Substitutions in an antibody Fv directed at an XRE family transcriptional regulator

The target is an XRE family transcriptional regulator from the Terrabacteria group.

Target sequence: MAGKPQAEKAVERFPELGCFAVAVRRIVYEKGMTLDNAIKKSGISKSAWFAGMAGSGGKPSRLPSLASFFAIADGLGITPEELIAAMRKEAEVREKSNGERAENDE

Starting Fv, with heavy and light chains each numbered sequentially: VH: QVQLVQSGAEVKKPGASVKVSCKASGYYFGTGTMHWVRQAPGQGLEWMGRIWPSDGDTKYAPRLQDRVTMTRDTSTSTVYMELSSLRSEDTAVYYCARSTNISRGFHYWGQGTTVTVSS VL: DVVMTQSPLSLPVTLGQPASISCKSSQSLLDKDGKNYLNWFQQRPGQSPRRLIYEGSNRSSGVPDRFSGSGSGTDFTLKISRVEAEDVGVYYCMQTFKRPLTFGQGTRLEIK

The predicted pose of the binder on its target:
Amino acid sequence: MAGKPQAEKAVERFPELGCFAVAVRRIVYEKGMTLDNAIKKSGISKSAWFAGMAGSGGKPSRLPSLASFFAIADGLGITPEELIAAMRKEAEVREKSNGERAENDE
Amino acid sequence: QVQLVQSGAEVKKPGASVKVSCKASGYYFGTGTMHWVRQAPGQGLEWMGRIWPSDGDTKYAPRLQDRVTMTRDTSTSTVYMELSSLRSEDTAVYYCARSTNISRGFHYWGQGTTVTVSS
Amino acid sequence: DVVMTQSPLSLPVTLGQPASISCKSSQSLLDKDGKNYLNWFQQRPGQSPRRLIYEGSNRSSGVPDRFSGSGSGTDFTLKISRVEAEDVGVYYCMQTFKRPLTFGQGTRLEIK
């Protein structure tokens, strides 16, 4: 691969970006929604919805556009700010769990 | 751009304490872990401990555990390292360094803070 | 504590020639996730350390491709294919597998 994709570089700097998919899935689960209903409410295609979801585990193949991000938040019934907060919470939990696993091998 | 800016150089007498600050910018302060590493003149690197800025949880190197305290202030995005009961062998450059995935070590480092402990 | 042993500690090199630095750990740094918790840093004179290699073999962003890392488990190597004047400094390996995190003693690379 000639150079790192822009998404990988962004996630290295902003780890919460790698938590987009898991944050969305958690919100869908917690609100008792179906994924199909959330996508329908967002007004974007399934293809656009899943474009930013690939690469679970913090390695997305592509990040959502700003427009898709707003549409997805709307489909979830939350504000963009709330979606960012959910992504940050997921990043904090993931990073602490991973760090403690490595650091606790006494 | 991620920046870690540390407080200025300190000169202390044996028995005193020093508190070094590390102000983070360019990212969400709750992500990643802040580590402190020191380097005595002409010597190698020694890990001192780390703090999780999101909840303030700390782990310290056993050699320093009784003398080091790490804290953070989320409102200023600043991490602090305090070393008490200073000795001449605590003379070193003190670095803060950020880890976002511990398997990848420390991608971002502060500029270092020189602490000199002398009679 | 995991002991990290570097060799050589002093490495004079002719410009344009390769350099190789060994790092051995007192226990395996390979975790169940398939990653080696071993990183390499460069410290140029008067500067903060700079990450070169993470997870044993992955080059950090912005690091020239003349730097490479290899090895697994307990034995790791940093190679510079053609040493340049800007490569002068001290090189450290560090393990993040187990607390306390520990560094090798450092290898001072000099141009002879």
């Amino acid at each position: 691969m000639a150079g790192k994709p822009q998404a990988e570089k962004a996630v290295e700097r902003f780890p919460e970006l790698g938590c987009f998919a898991v944050a969305v899935r958690r919100i869908v689960y917690e609100k008792g929604m179906t994924l199909d209903n959330a996508i329908k409410k967002s007004g974007i295609s399934k293809s656009a919805w899943f474009a930013g979801m690939a690469g679970s585990g913090g390695k997305p193949s592509r990040l959502p556009s700003l427009a898709s991000f707003f549409a997805i938040a709307d489909g979830l019934g939350i504000t963009p700010e709330e979606l960012i907060a959910a992504m940050r919470k997921e990043a904090e939990v993931r990073e602490k769990s991973n760090g403690e696993r490595a650091e606790n091998d006494e | 751009q991620v920046q870690l800016v540390q407080s200025g150089a300190e000169v202390k007498k044996p028995g005193a304490s020093v508190k070094v600050s590390c102000k983070a910018s360019g990212y969400y302060f709750g992500t990643g872990t802040m580590h402190w590493v020191r380097q005595a003149p002409g010597q190698g690197l020694e890990w001192m401990g780390r703090i999780w800025p999101s909840d303030g949880d700390t782990k310290y190197a056993p050699r320093l555990q009784d003398r080091v305290t790490m804290t953070r202030d989320t409102s200023t995005s600043t991490v602090y390292m305090e070393l008490s009961s200073l000795r001449s062998e605590d003379t070193a450059v003190y670095y803060c360094a950020r880890s976002t995935n511990i398997s990848r070590g420390f991608h971002y480092w502060g500029q270092g803070t020189t602490v000199t402990v002398s009679s | 504590d995991v002991v990290m042993t570097q060799s050589p500690l002093s490495l004079p090199v002719t410009l344009g020639q390769p350099a190789s630095i060994s790092c051995k750990s007192s226990q395996s740094l390979l975790d169940k996730d398939g990653k080696n918790y071993l990183n390499w840093f460069q410290q140029r004179p008067g500067q903060s350390p700079r990450r070169l290699i993470y997870e044993g073999s992955n080059r950090s962003s912005g690091v020239p491709d003349r730097f490479s890392g290899s090895g697994s488990g307990t034995d790791f190597t940093l190679k510079i294919s053609r040493v340049e004047a800007e490569d002068v400094g001290v090189y450290y390996c560090m393990q993040t597998f187990k607390r306390p995190l520990t560094f090798g003693q450092g290898t001072r690379l000099e141009i002879k």

All structures and effects described here come from computation, and none has been measured in the laboratory.

Step 1. Heavy N101Y/I102W is introduced into CDR-H3 of the starting design, and the predicted effect is positive. Heavy N101 has no stable contact, whereas the tyrosine lies against target P15, C19, R94 and E95 and hydrogen-bonds to R94 and the P15 backbone. Heavy 102 leaves target G99 and, as tryptophan, covers target E8, V11, E12, K59 and P60. The Fv repositions, gaining contacts with target R13 and losing a hydrogen bond to E92. The large rings probably help by burying more helical surface, although their contributions cannot be separated. This variant becomes the parent.

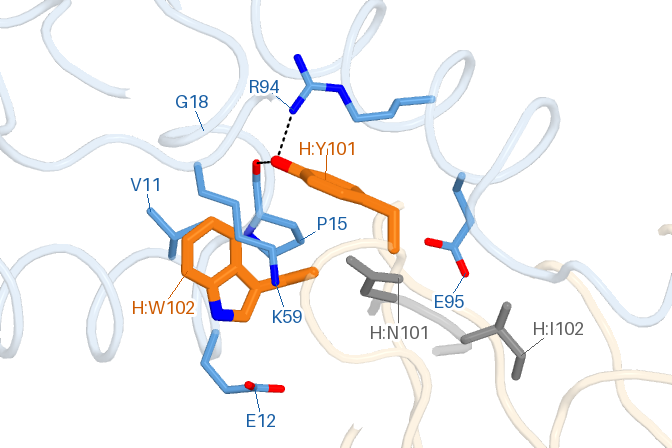
Heavy N101Y/I102W, with the old binder laid onto the new pose, old side chains in gray, new ones in orange, and target V11, E12, P15, G18, K59, R94 and E95 in blue. Here and below, any dashes link polar atoms that lie close in one sampled model; the description keeps to bonds found in a majority of the models.

Step 2. Light F97I, in CDR-L3, has a neutral predicted effect. The main-chain hydrogen bond between light F97 and target A102 disappears, and the isoleucine only grazes target R101. Light D31, D33 and Y37 also lose their contacts with that arginine, suggesting that this part of the target loop contributes little. The parent is kept.

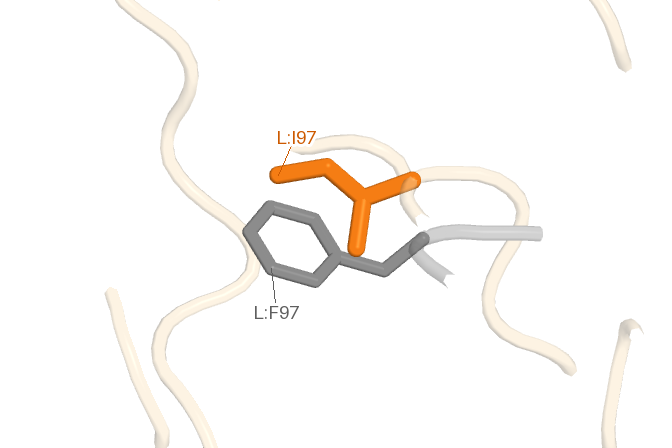
Light F97I, with no target residue near enough to be drawn.

Step 3. For heavy T100N, in CDR-H3, the predicted effect is positive. Both residues rest against target P15, but the asparagine adds a hydrogen bond to the backbone of target E12. Its amide reaches farther than the threonine hydroxyl, which plausibly allows the new bond without sacrificing packing. The substitution is carried forward.

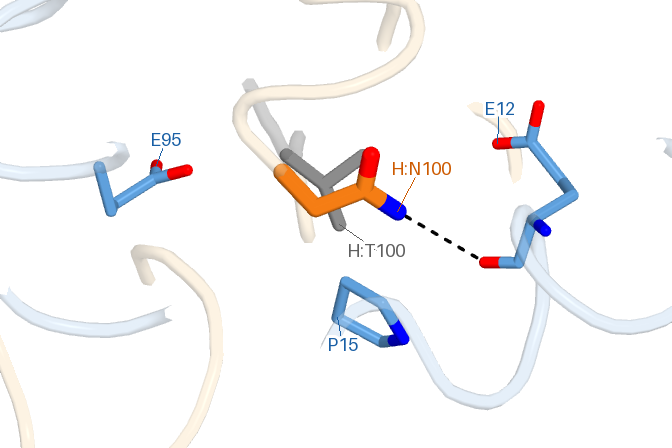
Heavy T100N beside target E12, P15 and E95.

Step 4. Heavy Y101H/W102R has a strongly negative predicted effect. The histidine keeps none of the tyrosine's contacts with target P15, C19, A91, R94 and E95. The arginine abandons the tryptophan's site around target V11 for loop residues A102 and E103, and the Fv moves. The more polar pair seems a poor replacement for the packing of the large rings. The parent is unchanged.

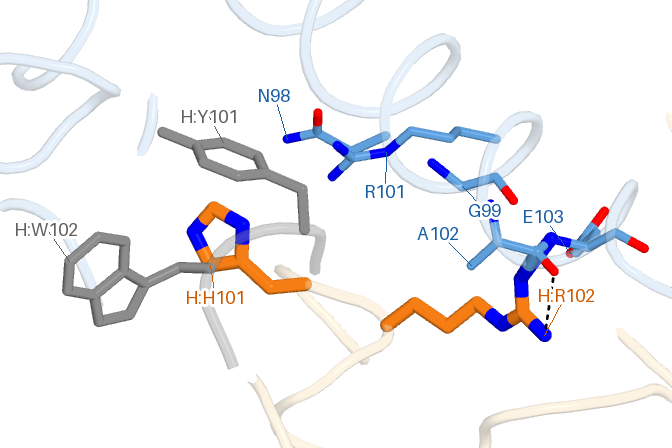
Heavy Y101H/W102R near target N98, G99, R101, A102 and E103, with the old binder laid onto the new pose.

Step 5. The predicted effect of heavy Y101R/light F97W is negative. The arginine finds no lasting partner, so the tyrosine's contacts around target P15 and R94 are lost as the pose changes. Light 97 trades marginal contacts for a backbone hydrogen bond to target N104. Loss of the tyrosine is the likelier cause, since a positive charge should be ill suited beside target R94, but the light-chain substitution may contribute. Neither is retained.

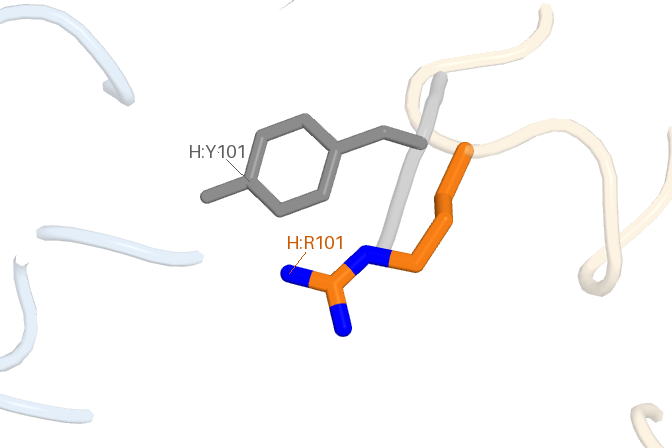
Heavy Y101R, with the old binder laid onto the new pose and no target residue close enough to show.

Step 6. With heavy S99D, in CDR-H3, the predicted effect is strongly negative. Serine and aspartate both only skim target E95, yet heavy T33 loses its hydrogen bond to that glutamate and heavy Y101 separates from target P15. Repulsion between the new carboxylate and target E95 may be unsettling the neighboring contacts. The parent keeps its serine.

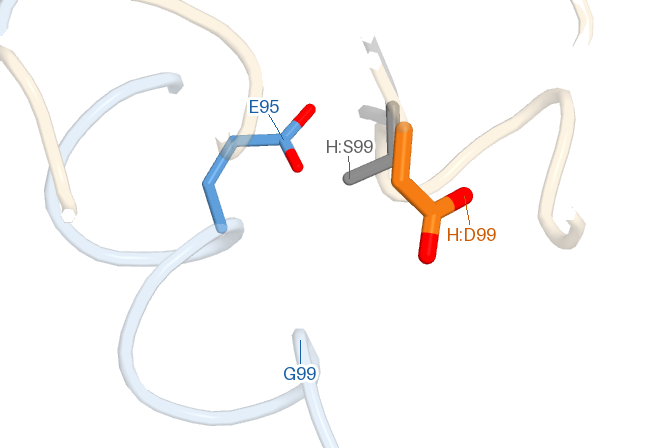
Heavy S99D with target E95 and G99.

Step 7. Light D31N, in CDR-L1, leaves the prediction essentially unchanged. The aspartate forms a salt bridge with target R101, while the uncharged asparagine makes no persistent contact. As in step 2, an interaction with this loop arginine appears dispensable. The parent stands.

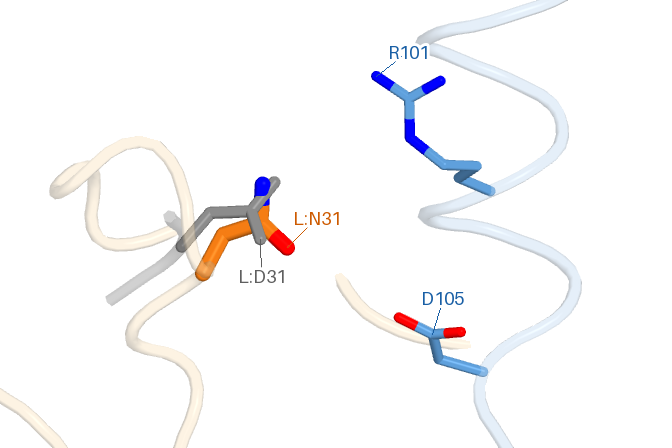
Light D31N with target R101 and D105.

Step 8. Heavy T31D, in CDR-H1, gives a strongly negative predicted effect. The threonine sits against target P15, but the variant cannot be placed reliably, so its contacts offer no explanation. One possibility is that a carboxylate is unwelcome against a nonpolar proline with target E16 and E95 nearby. The substitution is discarded.

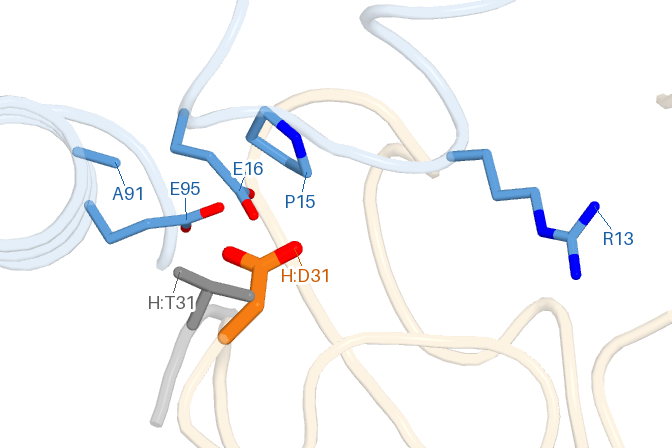
Heavy T31D with target R13, P15, E16, A91 and E95.

Step 9. For heavy R50K/Y101L, the predicted effect is neutral. Heavy 50, in CDR-H2, goes from no stable contact to a faint one with target G99. The leucine packs against target A91, R94 and E95 and preserves the backbone hydrogen bond to E95, but lacks the tyrosine's contacts with P15 and C19. A hydrophobic side chain may therefore do much of the tyrosine's work, although gains elsewhere, including a salt bridge from heavy D57 to target K96, could be compensating. The parent is retained.

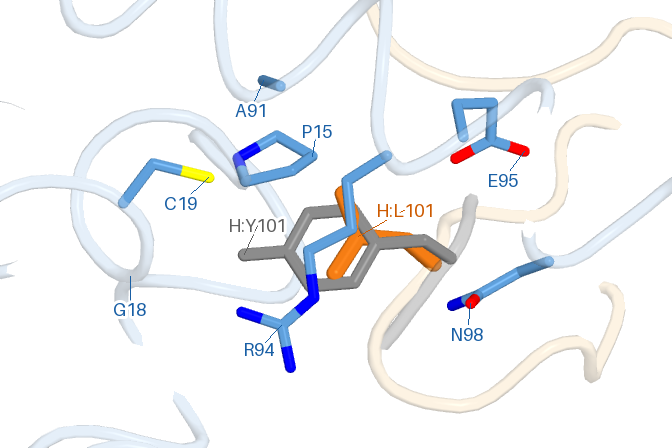
Heavy Y101L among target P15, G18, C19, A91, R94, E95 and N98.

Step 10. Heavy S103G is made in CDR-H3, and the predicted effect is strongly negative. Glycine lacks the serine's hydrogen bond to target E12. The Fv also shifts, with heavy V2 and R98 releasing target R13 and heavy T33 losing its bond to target E95. The serine probably anchors the loop, and the added flexibility of glycine may compound its loss. The parent stays as it is.

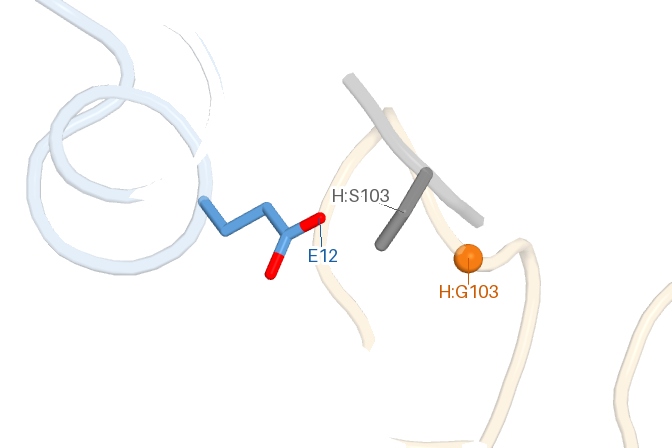
Heavy S103G next to target E12.

Step 11. Heavy G26Y/S54N, spanning CDR-H1 and CDR-H2, has a negative predicted effect. The backbone of heavy G26 hydrogen-bonds to target R13, whereas the tyrosine merely brushes R13 and F14. Heavy R98 also loses its bond to the target R13 backbone. Heavy 54 moves from packing against target E92 to hydrogen bonding with it. The disruption around target R13 plausibly outweighs that gain, though neither substitution is tested alone. Both are dropped.

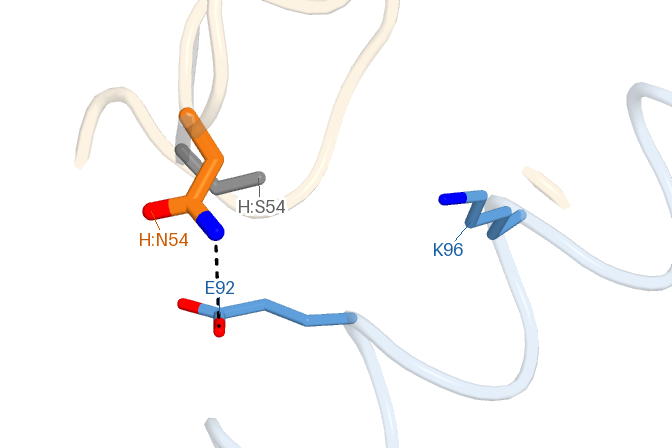
Heavy S54N with target E92 and K96.

Step 12. The predicted effect of heavy G32S/W52R, also in CDR-H1 and CDR-H2, is positive. Heavy 32 remains marginal, now close to target P15 as well as E95. Where heavy W52 packs against target K96, the arginine lies along both E95 and K96. Heavy T31 gains contact with target A91 and heavy R98 bonds to the target E12 backbone, while heavy D55 exchanges its salt bridge with target K96 for packing. A long cationic side chain may suit this glutamate-rich stretch, but the benefit belongs to the pair. This variant becomes the parent.

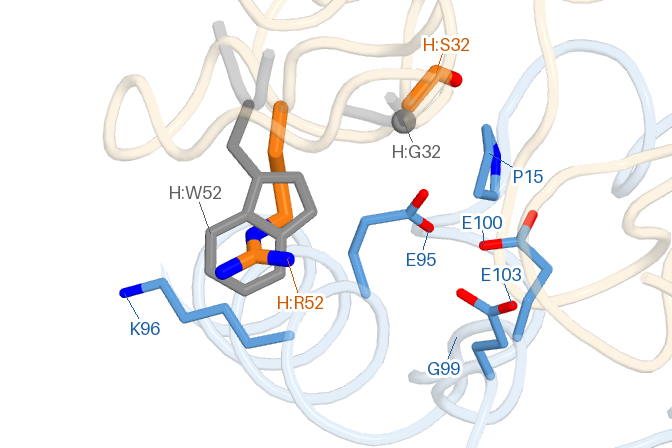
Heavy G32S/W52R with target P15, E95, K96, G99, E100 and E103.

Step 13. Heavy G30P/light L101F produces no appreciable predicted change. In CDR-H1, proline turns a glancing contact with target E92 into packing. In CDR-L3, phenylalanine meets target A102 where leucine meets E100. Small gains and losses elsewhere may cancel, as heavy Y101 bonds to target R94 but heavy R104 approaches the like charge of target R101. The parent is kept.

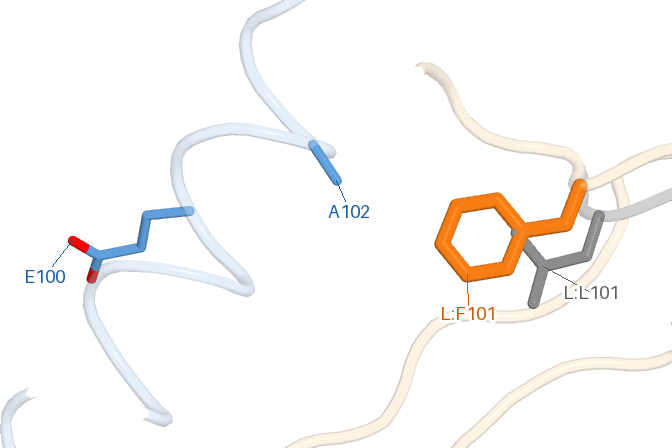
Light L101F with target E100 and A102.

Step 14. Heavy S99D is repeated on the current parent, with a negative predicted effect. Again, both side chains make only slight contact with target E95, and heavy Y101 loses its hold on target P15. Heavy W102 leaves target E8 and moves onto P15 and G18. The penalty is smaller than in step 6, but both results suggest that an acid here disturbs the seating of CDR-H3. The serine remains.

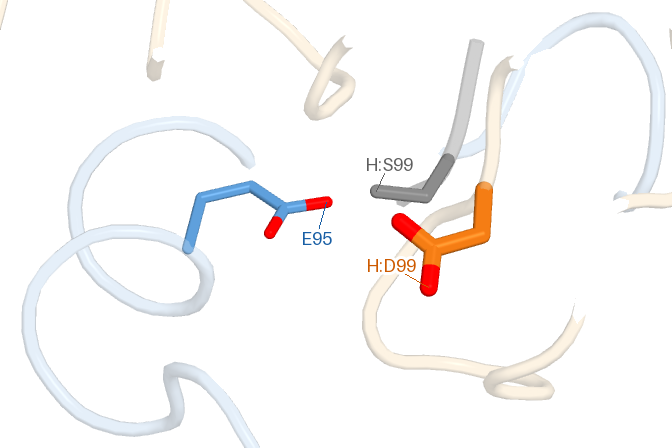
Heavy S99D beside target E95.

Step 15. For heavy G30K, the predicted effect is neutral. The lysine packs against target E92, which the glycine scarcely reaches, but forms no salt bridge despite the opposite charges. Together with step 13, this suggests that extra packing at heavy 30 is tolerated and adds little. The parent is unchanged.

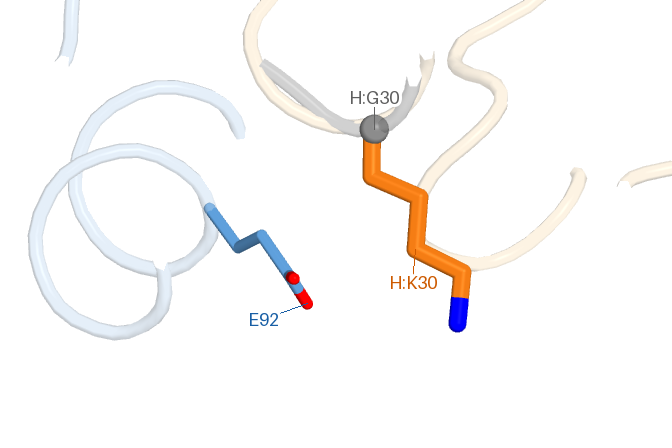
Heavy G30K beside target E92.

Step 16. With heavy Y101N/W102L, the predicted effect is negative. The tyrosine's contacts around target P15 and R94 and the tryptophan's with target E8, V11, E12 and K59 give way to faint contacts near N98. The Fv moves, and heavy S103 and Y108 lose target E12. A new salt bridge from heavy R104 to that glutamate apparently cannot make up for the lost packing. The pair is not adopted.

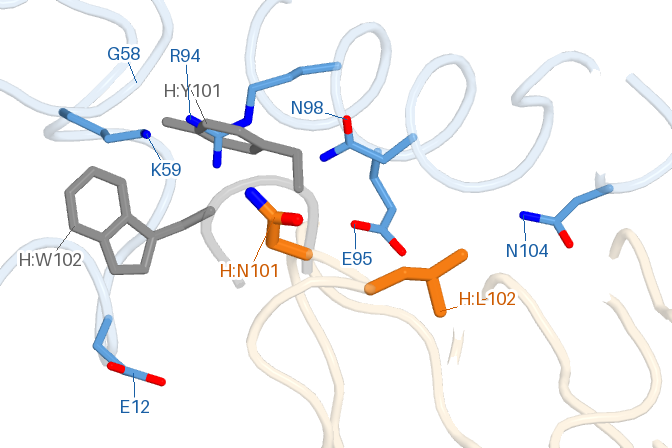
Heavy Y101N/W102L with target E12, G58, K59, R94, E95, N98 and N104.

Step 17. Heavy R52N/light R99G has a negative predicted effect. The shorter asparagine gives up the arginine's packing along target E95 and K96, only just reaching the latter. In CDR-L3, light R99 packs against target E100 and A102 and bonds to the backbone of E100 and R101, whereas glycine makes only loose contacts. The pose changes and heavy Y101 leaves target P15. Removing either long side chain could be responsible, and the parent is retained.

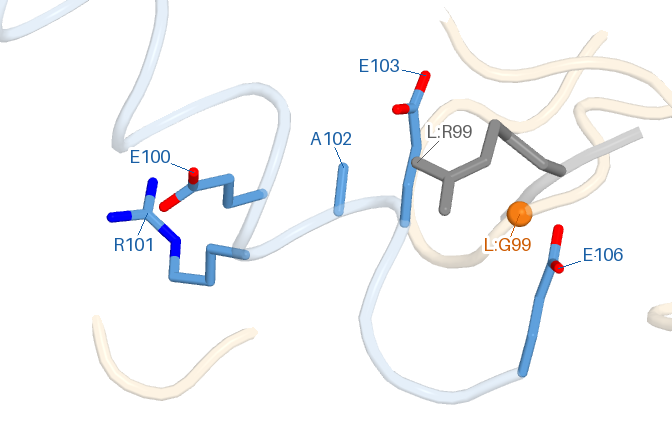
Light R99G with target E100, R101, A102, E103 and E106.

The best design overall is the parent established in step 12, which carries heavy G32S/W52R/T100N/N101Y/I102W and the original light chain. Relative to the starting design, the predicted effect is strongly positive, and the interface is modelled with confidence.

Final Fv: VH: QVQLVQSGAEVKKPGASVKVSCKASGYYFGTSTMHWVRQAPGQGLEWMGRIRPSDGDTKYAPRLQDRVTMTRDTSTSTVYMELSSLRSEDTAVYYCARSNYWSRGFHYWGQGTTVTVSS VL: DVVMTQSPLSLPVTLGQPASISCKSSQSLLDKDGKNYLNWFQQRPGQSPRRLIYEGSNRSSGVPDRFSGSGSGTDFTLKISRVEAEDVGVYYCMQTFKRPLTFGQGTRLEIK

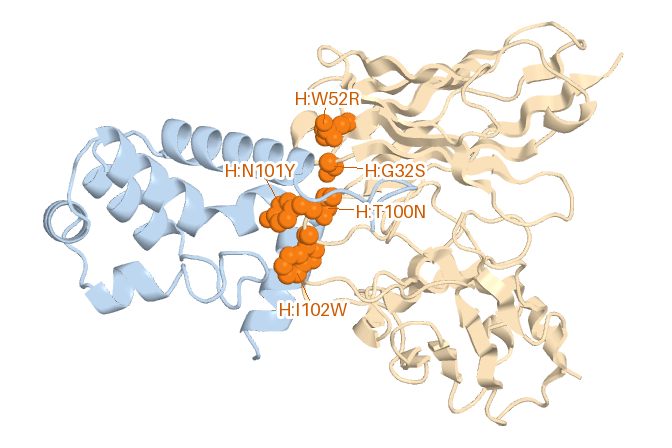
The final complex, with the target in pale blue, the binder in pale orange and side chains that differ from the start as orange spheres.

The predictions favor a binder whose CDR-H3 spans the target's helical surfaces around E8 to C19 and A91 to E95. They favor large hydrophobic side chains at heavy 101 and 102, with tyrosine between target P15 and R94 and tryptophan over V11 and E12. Leucine is tolerated at heavy 101, at least alongside heavy R50K. On either side, small polar residues are preferred: asparagine at heavy 100 for the backbone of target E12, and serine at heavy 103 for its side chain. Threonine at heavy 31 against target P15 is also favored, as is the combination of serine at heavy 32 and arginine at heavy 52 near target E95.

The predictions disfavor aspartate at heavy 31 or 99, glycine at heavy 103, and replacement of the aromatic pair with smaller or more polar residues. On evidence from paired substitutions only, they also support keeping glycine at heavy 26 and the arginines at heavy 52 and light 99. Heavy 30 and the light-chain contacts with target R101 from positions 31 and 97 appear more permissive, with no predicted gain from the substitutions tried there.